Target, a PilZ domain-containing protein from Pseudomonadota: MSQIDPNETQTMFKPVHRDRRALPRVTLSCPGKVILPGGDVVNVMIYDLSRDGLQIRCGKKAAHAINPSGKAVKDGAAPLEIQVLFYVPLDSGKGRVKAKGKLMYFSLIAPDIVTLGLKFKSISSSGVEHLRSVVKSALEAL

Starting minibinder, 64 residues: MIKLKENEVVLIEYVDYRYDYRIIIKDRNSDSWLGILQLAQGIATEEEAKRIAKEKYGLTAVDQ

A model of the two together, with the target as the first chain:
Amino acid sequence: MSQIDPNETQTMFKPVHRDRRALPRVTLSCPGKVILPGGDVVNVMIYDLSRDGLQIRCGKKAAHAINPSGKAVKDGAAPLEIQVLFYVPLDSGKGRVKAKGKLMYFSLIAPDIVTLGLKFKSISSSGVEHLRSVVKSALEAL
Amino acid sequence: MIKLKENEVVLIEYVDYRYDYRIIIKDRNSDSWLGILQLAQGIATEEEAKRIAKEKYGLTAVDQ
């Protein structure tokens, strides 16, 4: 097995070098919310979670609400910041995570499924602890 | 087997905060996310990504 996160989320299993700088990622599919600047909420799915980022998956309409310009991230421009709220499974129940992430990439992955890659800018203090716990538990289960 | 449209190219894109690569098909005539289709992600090296593009999808990536 070449990697923790891609092996858990991908159908392609081949031995590869794991970059030592990469933080562990867990295959976690859970409901989440994007909070728009005006306070409106867009329902999404959270994937590919680590302590430094995650993926959002949603339909085209939701993606358009999150990124109204629809334009690719340009070199030199400040990345779009996206506020996300989700709950991760813990031994004691669910842990609330509220975070701001920078939109690093996005694309279609199917006709009406868009993926948005986020790098965390800030995470609530309890959210940091919840993420640490869920990643630790996933690694120990391997 | 995926067939590219005339204006589409296959790219191997490094995702710097993840330290891995993804395989995408990009519409050269579009500047929006609708012109980008991701085929695979989380690939450790550029060479492995090129191999997967060729072997799984029958596609040859272009240099950026």
């Amino acid at each position: 097995m070449s990697q923790i996160d891609p092996n858990e989320t991908q159908t392609m299993f081949k031995p590869v070098h794991r970059d030592r700088r990469a933080l562990p990622r867990v295959t976690l599919s859970c409901p989440g919310k994007v909070i728009l600047p005006g306070g409106d909420v867009v329902n999404v799915m959270i994937y590919d979670l680590s302590r430094d980022g995650l993926q959002i998956r949603c339909g085209k309409k939701a993606a358009h609400a999150i990124n109204p310009s629809g334009k690719a991230v340009k070199d030199g421009a400040a990345p779009l910041e996206i506020q996300v709220l989700f709950y991760v499974p813990l031994d004691s129940g669910k842990g609330r995570v509220k975070a701001k992430g920078k939109l690093m990439y996005f694309s279609l992955i199917a006709p009406d499924i868009v993926t948005l890659g986020l790098k965390f800018k800030s995470i609530s203090s309890s959210g940091v602890e919840h993420l640490r716990s869920v990643v630790k538990s996933a690694l120990e289960a391997l | 087997m995926i067939k590219l449209k005339e204006n589409e190219v296959v790219l191997i894109e490094y995702v710097d905060y993840r330290y891995d690569y993804r395989i995408i098909i990009k519409d050269r005539n579009s500047d929006s996310w609708l012109g980008i289709l991701q085929l695979a992600q989380g690939i450790a090296t550029e060479e492995e990504a090129k191999r997967i593009a060729k072997e799984k999808y029958g596609l040859t990536a272009v240099d950026q």

The site centers on a target sheet that includes M104 to I109 and V114 to K119. The target's helical K60, A63 and H64 and loop residues G70 to A72 form one patch beside it, and its D19, R21, R25 and D48 form a charged one. The binder pairs a strand with the target's L108 backbone and reaches the rest largely through loops. All structures and binding effects here come from computation, not experiment.

If you make Y19M in the starting binder, predicted binding goes down. The tyrosine rests against target D19, R21 and A22, whereas methionine only grazes the last two. A flat ring probably covers this loop better than a flexible chain does.

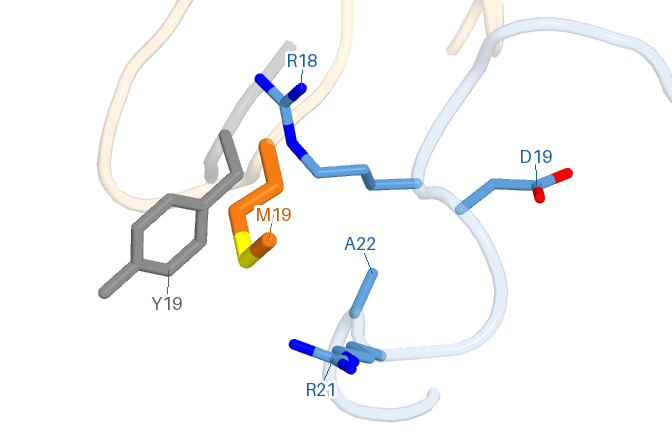
Y19M beside target D19, R21 and A22, with the old side chain gray, the new one orange and target residues blue. Only one of the repeated predictions is pictured each time, with dashes for its possible hydrogen bonds; the discussion ignores those that don't recur across predictions.

Predicted affinity class for Y17D/R22A/Q38N: severely compromised, with no reliable docking. In the starting design, still the current lead, binder Y17 packs against target M104, Y105, L118 and K119. Binder R22 lies on target Y105 and hydrogen-bonds to S107, while binder Q38 pairs with the target's L108 backbone. All three edits shorten interface side chains, so the blame can't be divided.

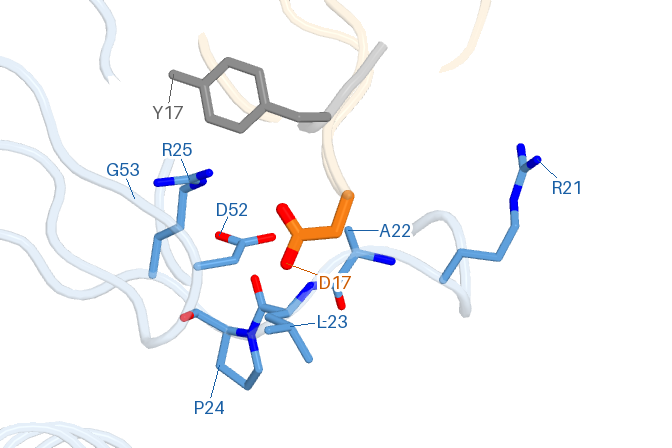
Y17D overlaid on the earlier pose, near target R25, D52 and G53.

K26V is worth a look, because it improves computed binding. Neither residue makes steady target contact, but valine favors strands and may firm up the binder's second one. Binder Y17 trades target Y105 for G117, binder S32 bonds to the target's G70 backbone, and binder W33 reaches target H64, while binder D31 loses its salt bridge to target K71. This variant becomes the current lead.

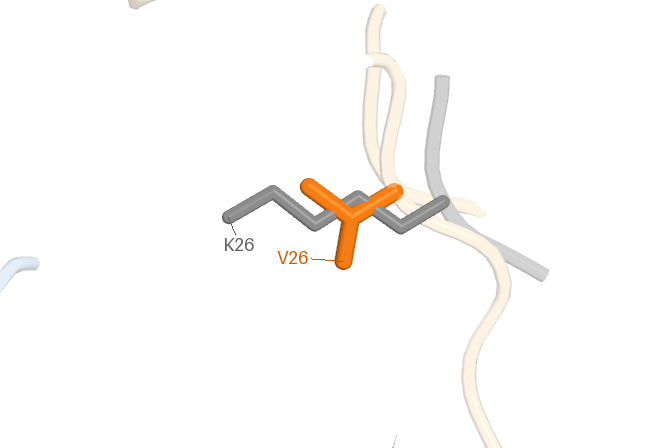
K26V, with no target residue near enough to draw.

Carrying E13H/Y17S/R22M, the binder is predicted to bind far worse than the current lead, and its placement is uncertain. Binder E13 has no steady contact to lose. Removing the ring at 17 and the hydrogen-bonding group at 22 is the likelier cause, though neither is isolated.

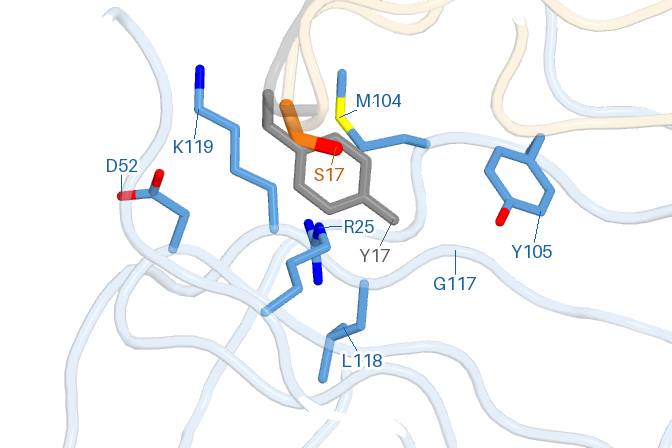
Y17S overlaid on the earlier pose, among target M104, Y105, L118 and K119.

If you make W33F in the current lead, modelled binding drops sharply. This loop residue keeps its backbone hydrogen bond to target G70 and its packing on A63, F106 and V114. It gains target N67 but loses K60, H64 and L108, so in this background the smaller ring may cover the patch less well.

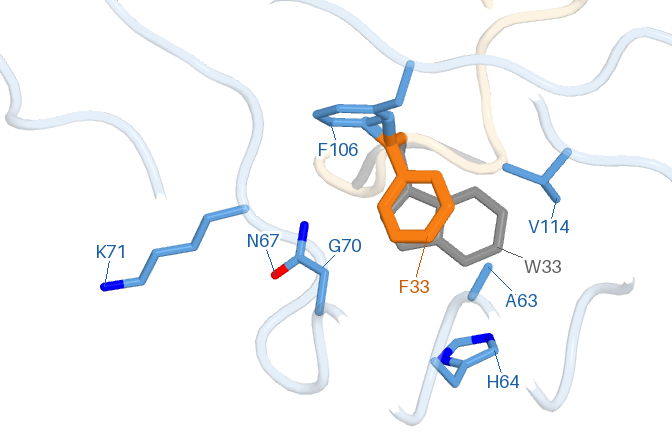
W33F among target A63, H64, N67, G70, F106 and V114.

Expected affinity class for E13M/V15F/R22F: badly compromised, without a dependable pose. Binder V15 and R22 both lie on target Y105 in the lead. Two phenylalanines might crowd that spot, and neither could replace the arginine's hydrogen bond to target S107, but the individual effects are unknown.

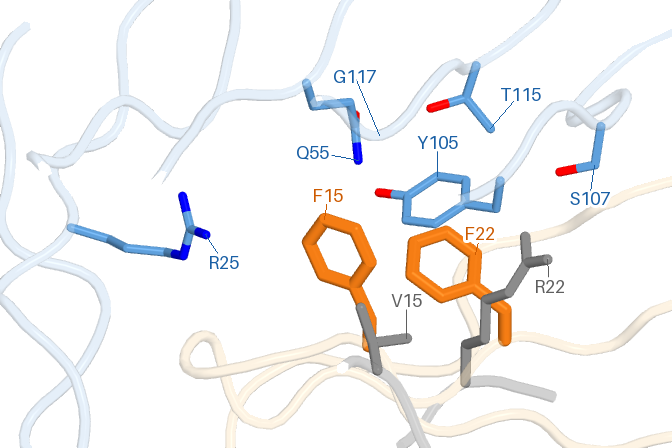
V15F and R22F overlaid on the earlier pose, near target Q55, Y105 and S107.

I36T is informative, because it impairs predicted binding. Threonine keeps the packing on target S107 and the backbone bond to L108. Elsewhere, binder Q41 gains a hydrogen bond to target Y105 and binder Y17 loses target G117. The contacts explain little, though a nonpolar side chain may shield the strand pairing from water better.

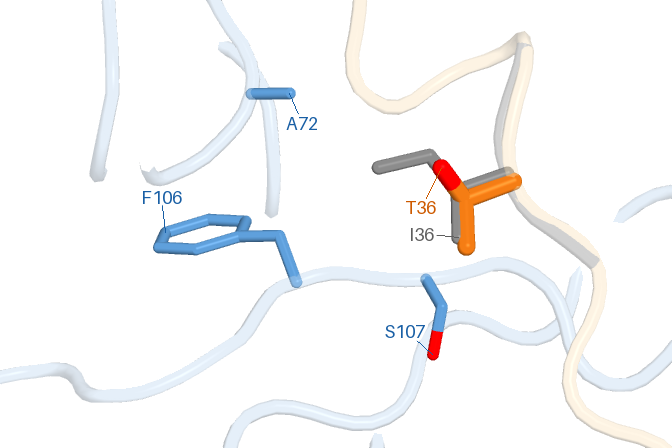
I36T next to target A72, F106 and S107.

With Y17F, the binder is expected to bind about as well as the current lead, which stays in place. The hydrogen bond to the target's L118 backbone goes, but the ring keeps its packing and adds target Y105, and binder D16 forms a salt bridge with target K119. The hydroxyl looks dispensable.

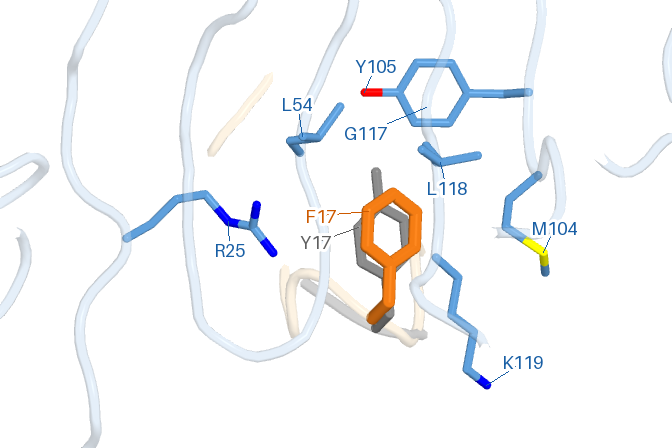
Y17F against target M104, Y105, G117, L118 and K119.

Make E13K/Y17F/W33F together, and computed binding goes up. Binder K13 has no steady target contact, F17 extends to target D52, and F33 keeps target H64, which it lost as a single edit. The bridge from binder D16 to target K119 appears again, and binder I36 reaches target A72. Since Y17F alone is neutral and W33F alone is very costly, context evidently matters, and no one edit gets the credit. All three pass into the current lead.

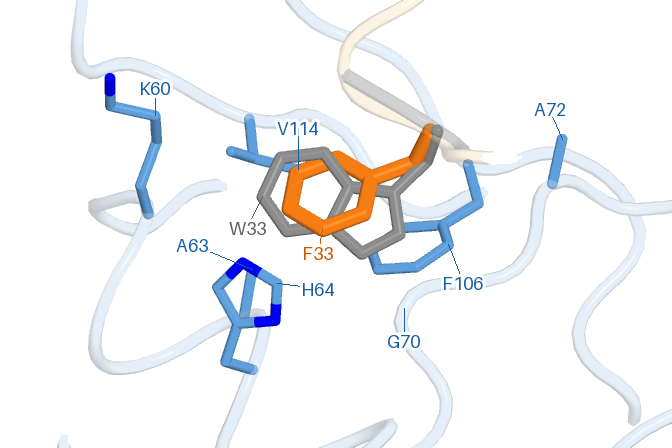
W33F among target K60, A63, H64, G70, F106 and V114.

Modelled affinity class for D16E/F17R/I43L: heavily compromised, with no trustworthy placement. In the lead, binder D16 pairs with target K119, F17 packs beside it, and I43 makes no steady contact. Swapping the ring for a positive charge next to that lysine is a plausible culprit, though untested alone.

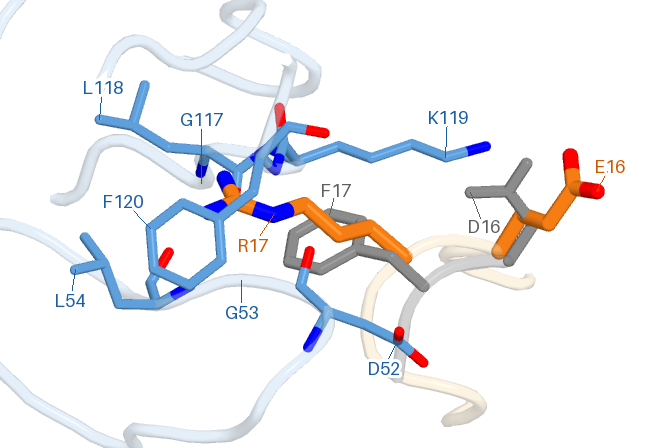
F17R and D16E overlaid on the earlier pose, near target D52, L118 and K119.

F33L deserves a look, because it greatly weakens predicted binding. Leucine holds on to target G70 and F106 but loses A63, H64 and V114, and binder S32 loses its bond to target G70. This patch seems to need the breadth of an aromatic ring.

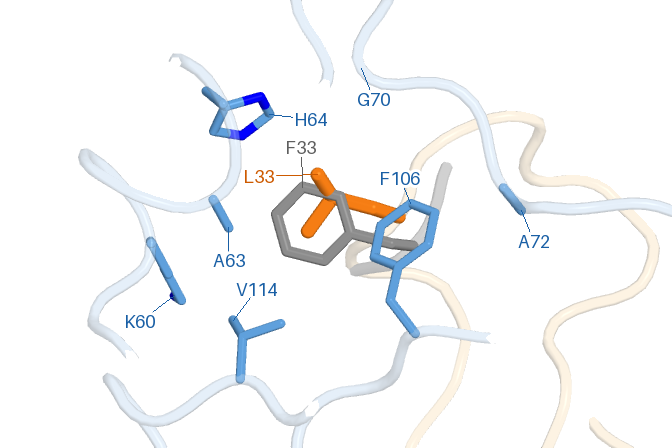
F33L facing target A63, H64, G70, F106 and V114.

Carrying D31W, the binder is modelled as binding much worse than the current lead. The backbone bond to target A72 survives, but the pose shifts and binder D16 loses its bridge to target K119. The aspartate has no steady side-chain partner on the target in this lead, so its job may be to shape the binder's loop.

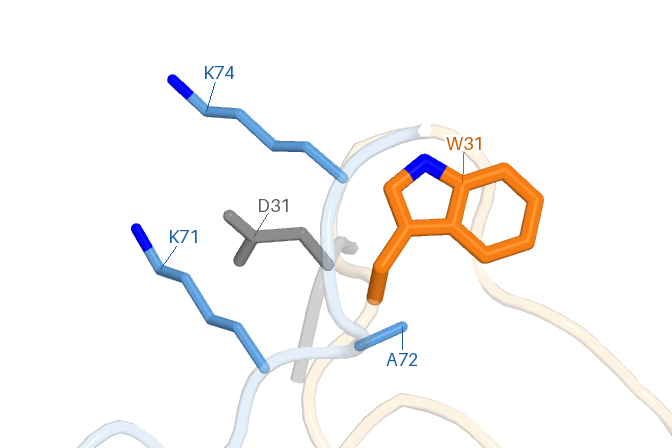
D31W beside target K71, A72 and K74.

If you put I36D into the current lead, expected binding falls. The backbone bond to target L108 and the packing on S107 remain, but the contact with A72 goes. As with threonine, a polar group seems a poorer cover for the paired strands.

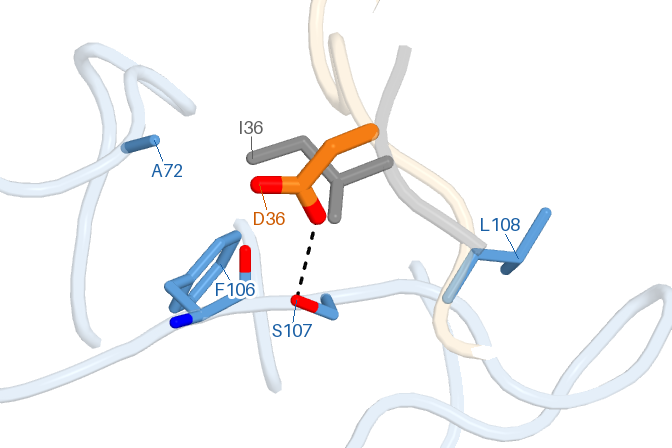
I36D near target A72, F106, S107 and L108.

Computed affinity class for D20W/A40N/K56F: strongly compromised, and no convincing pose emerges. Binder D20 forms a salt bridge with target R25, which tryptophan cannot do. Binder A40 and K56 make no steady contact, but changing them could disturb the fold, so the cause stays open.

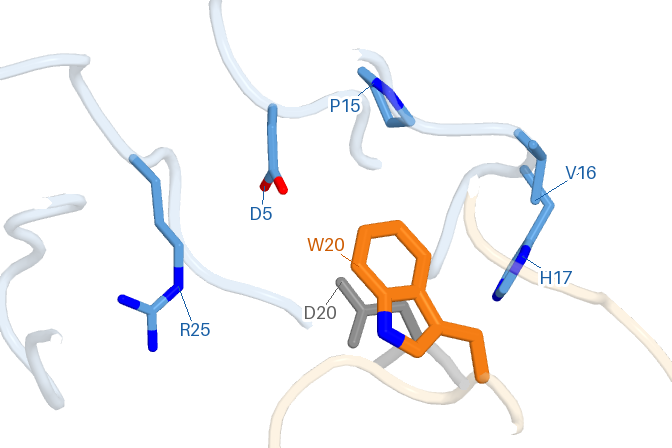
D20W near target P15, V16, H17 and R25.

I24L/A40R/Q41D is worth examining, because it severely impairs modelled binding, leaving the docking uncertain. Of these binder positions, only Q41 steadily contacts the target in the lead, hydrogen-bonding to D48 and Q55. That doesn't convict it, since the two strand edits could alter the binder's shape.

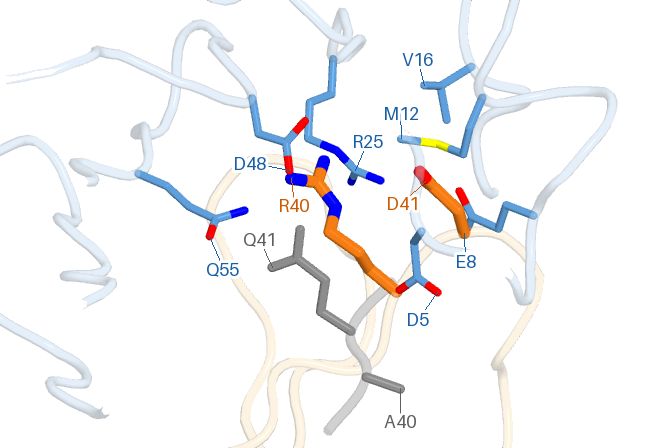
Q41D and A40R overlaid on the earlier pose, near target R25, D48 and Q55.

With I43Q, the binder is predicted to bind far worse than the current lead and has no reliable pose. This loop isoleucine makes no steady target contact, so the interface offers no explanation. It may provide hydrophobic support within the binder.

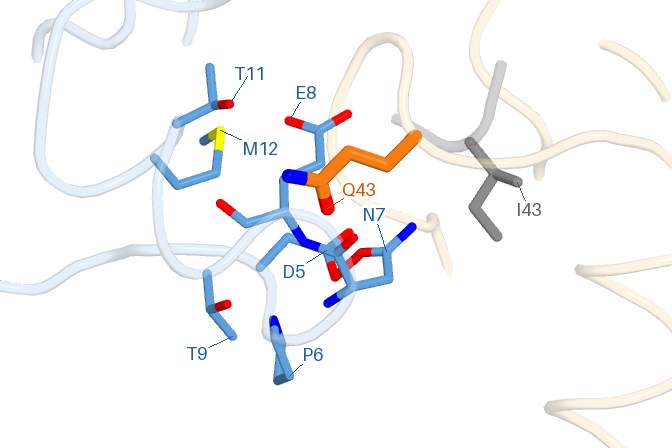
I43Q overlaid on the earlier pose, near target D5, P6, E8 and M12.

If you make Q41D by itself, predicted binding rises. Aspartate keeps the hydrogen bond to target Q55 but loses the one to D48 and sits near its like charge, so the local contacts don't explain the gain. Small adjustments may contribute: binder Y19, F33 and L34 pick up target R21, N67 and H64, respectively, while a few other contacts lapse. The edit joins the current lead, which suggests that the earlier triple's loss involves I24L or A40R.

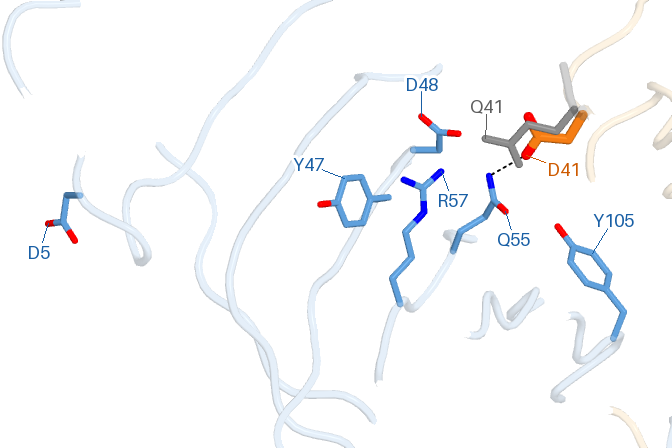
Q41D near target D48, Q55, R57 and Y105.

Predicted affinity class for D31A: sharply compromised. The pose shifts, and alanine loses the backbone bond to target A72, merely brushing K74. Binder S32 and R22 also lose their hydrogen bonds to target G70 and S107. With both a large and a small replacement faring badly, aspartate probably helps hold this loop in shape.

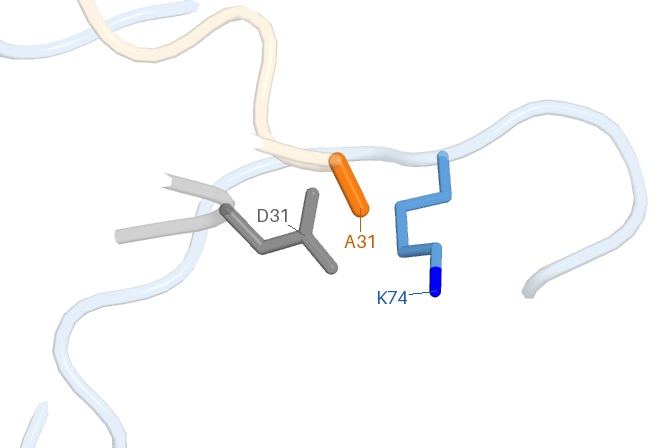
D31A near target K74, with the old binder overlaid on the new pose.

The best design overall carries E13K/Y17F/K26V/W33F/Q41D. It has a confidently modelled interface and is predicted to bind far better than the start.

Final sequence: MIKLKENEVVLIKYVDFRYDYRIIIVDRNSDSFLGILQLADGIATEEEAKRIAKEKYGLTAVDQ

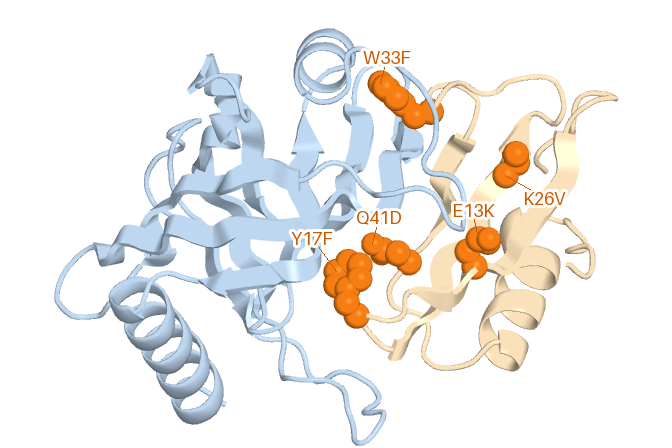
The final complex, with the target pale blue, the binder pale orange and side chains that differ from the start as orange spheres.

For this target, the predictions favor two aromatic anchors. Binder position 17 takes tyrosine or phenylalanine against target M104 and G117 to K119. Position 33 needs a ring against target A63, H64, F106 and V114, with phenylalanine favored only alongside E13K/Y17F. Binder 36 and 38 pair with the target's L108 backbone, and isoleucine is preferred at 36. Tyrosine at 19 and aspartate at 31 and 41 also come out ahead. The binder's D16, R18, D20 and R22 supply polar partners for target K119, D48, R25 and S107, though none is tested alone.

The predictions argue against leucine at 33, methionine at 19, polar residues at 36 and replacing D31. Every variant without a ring at 17 also fares badly, albeit with other edits present. Finally, positions with no steady target contact still count, as the models favor valine at 26 and isoleucine over glutamine at 43.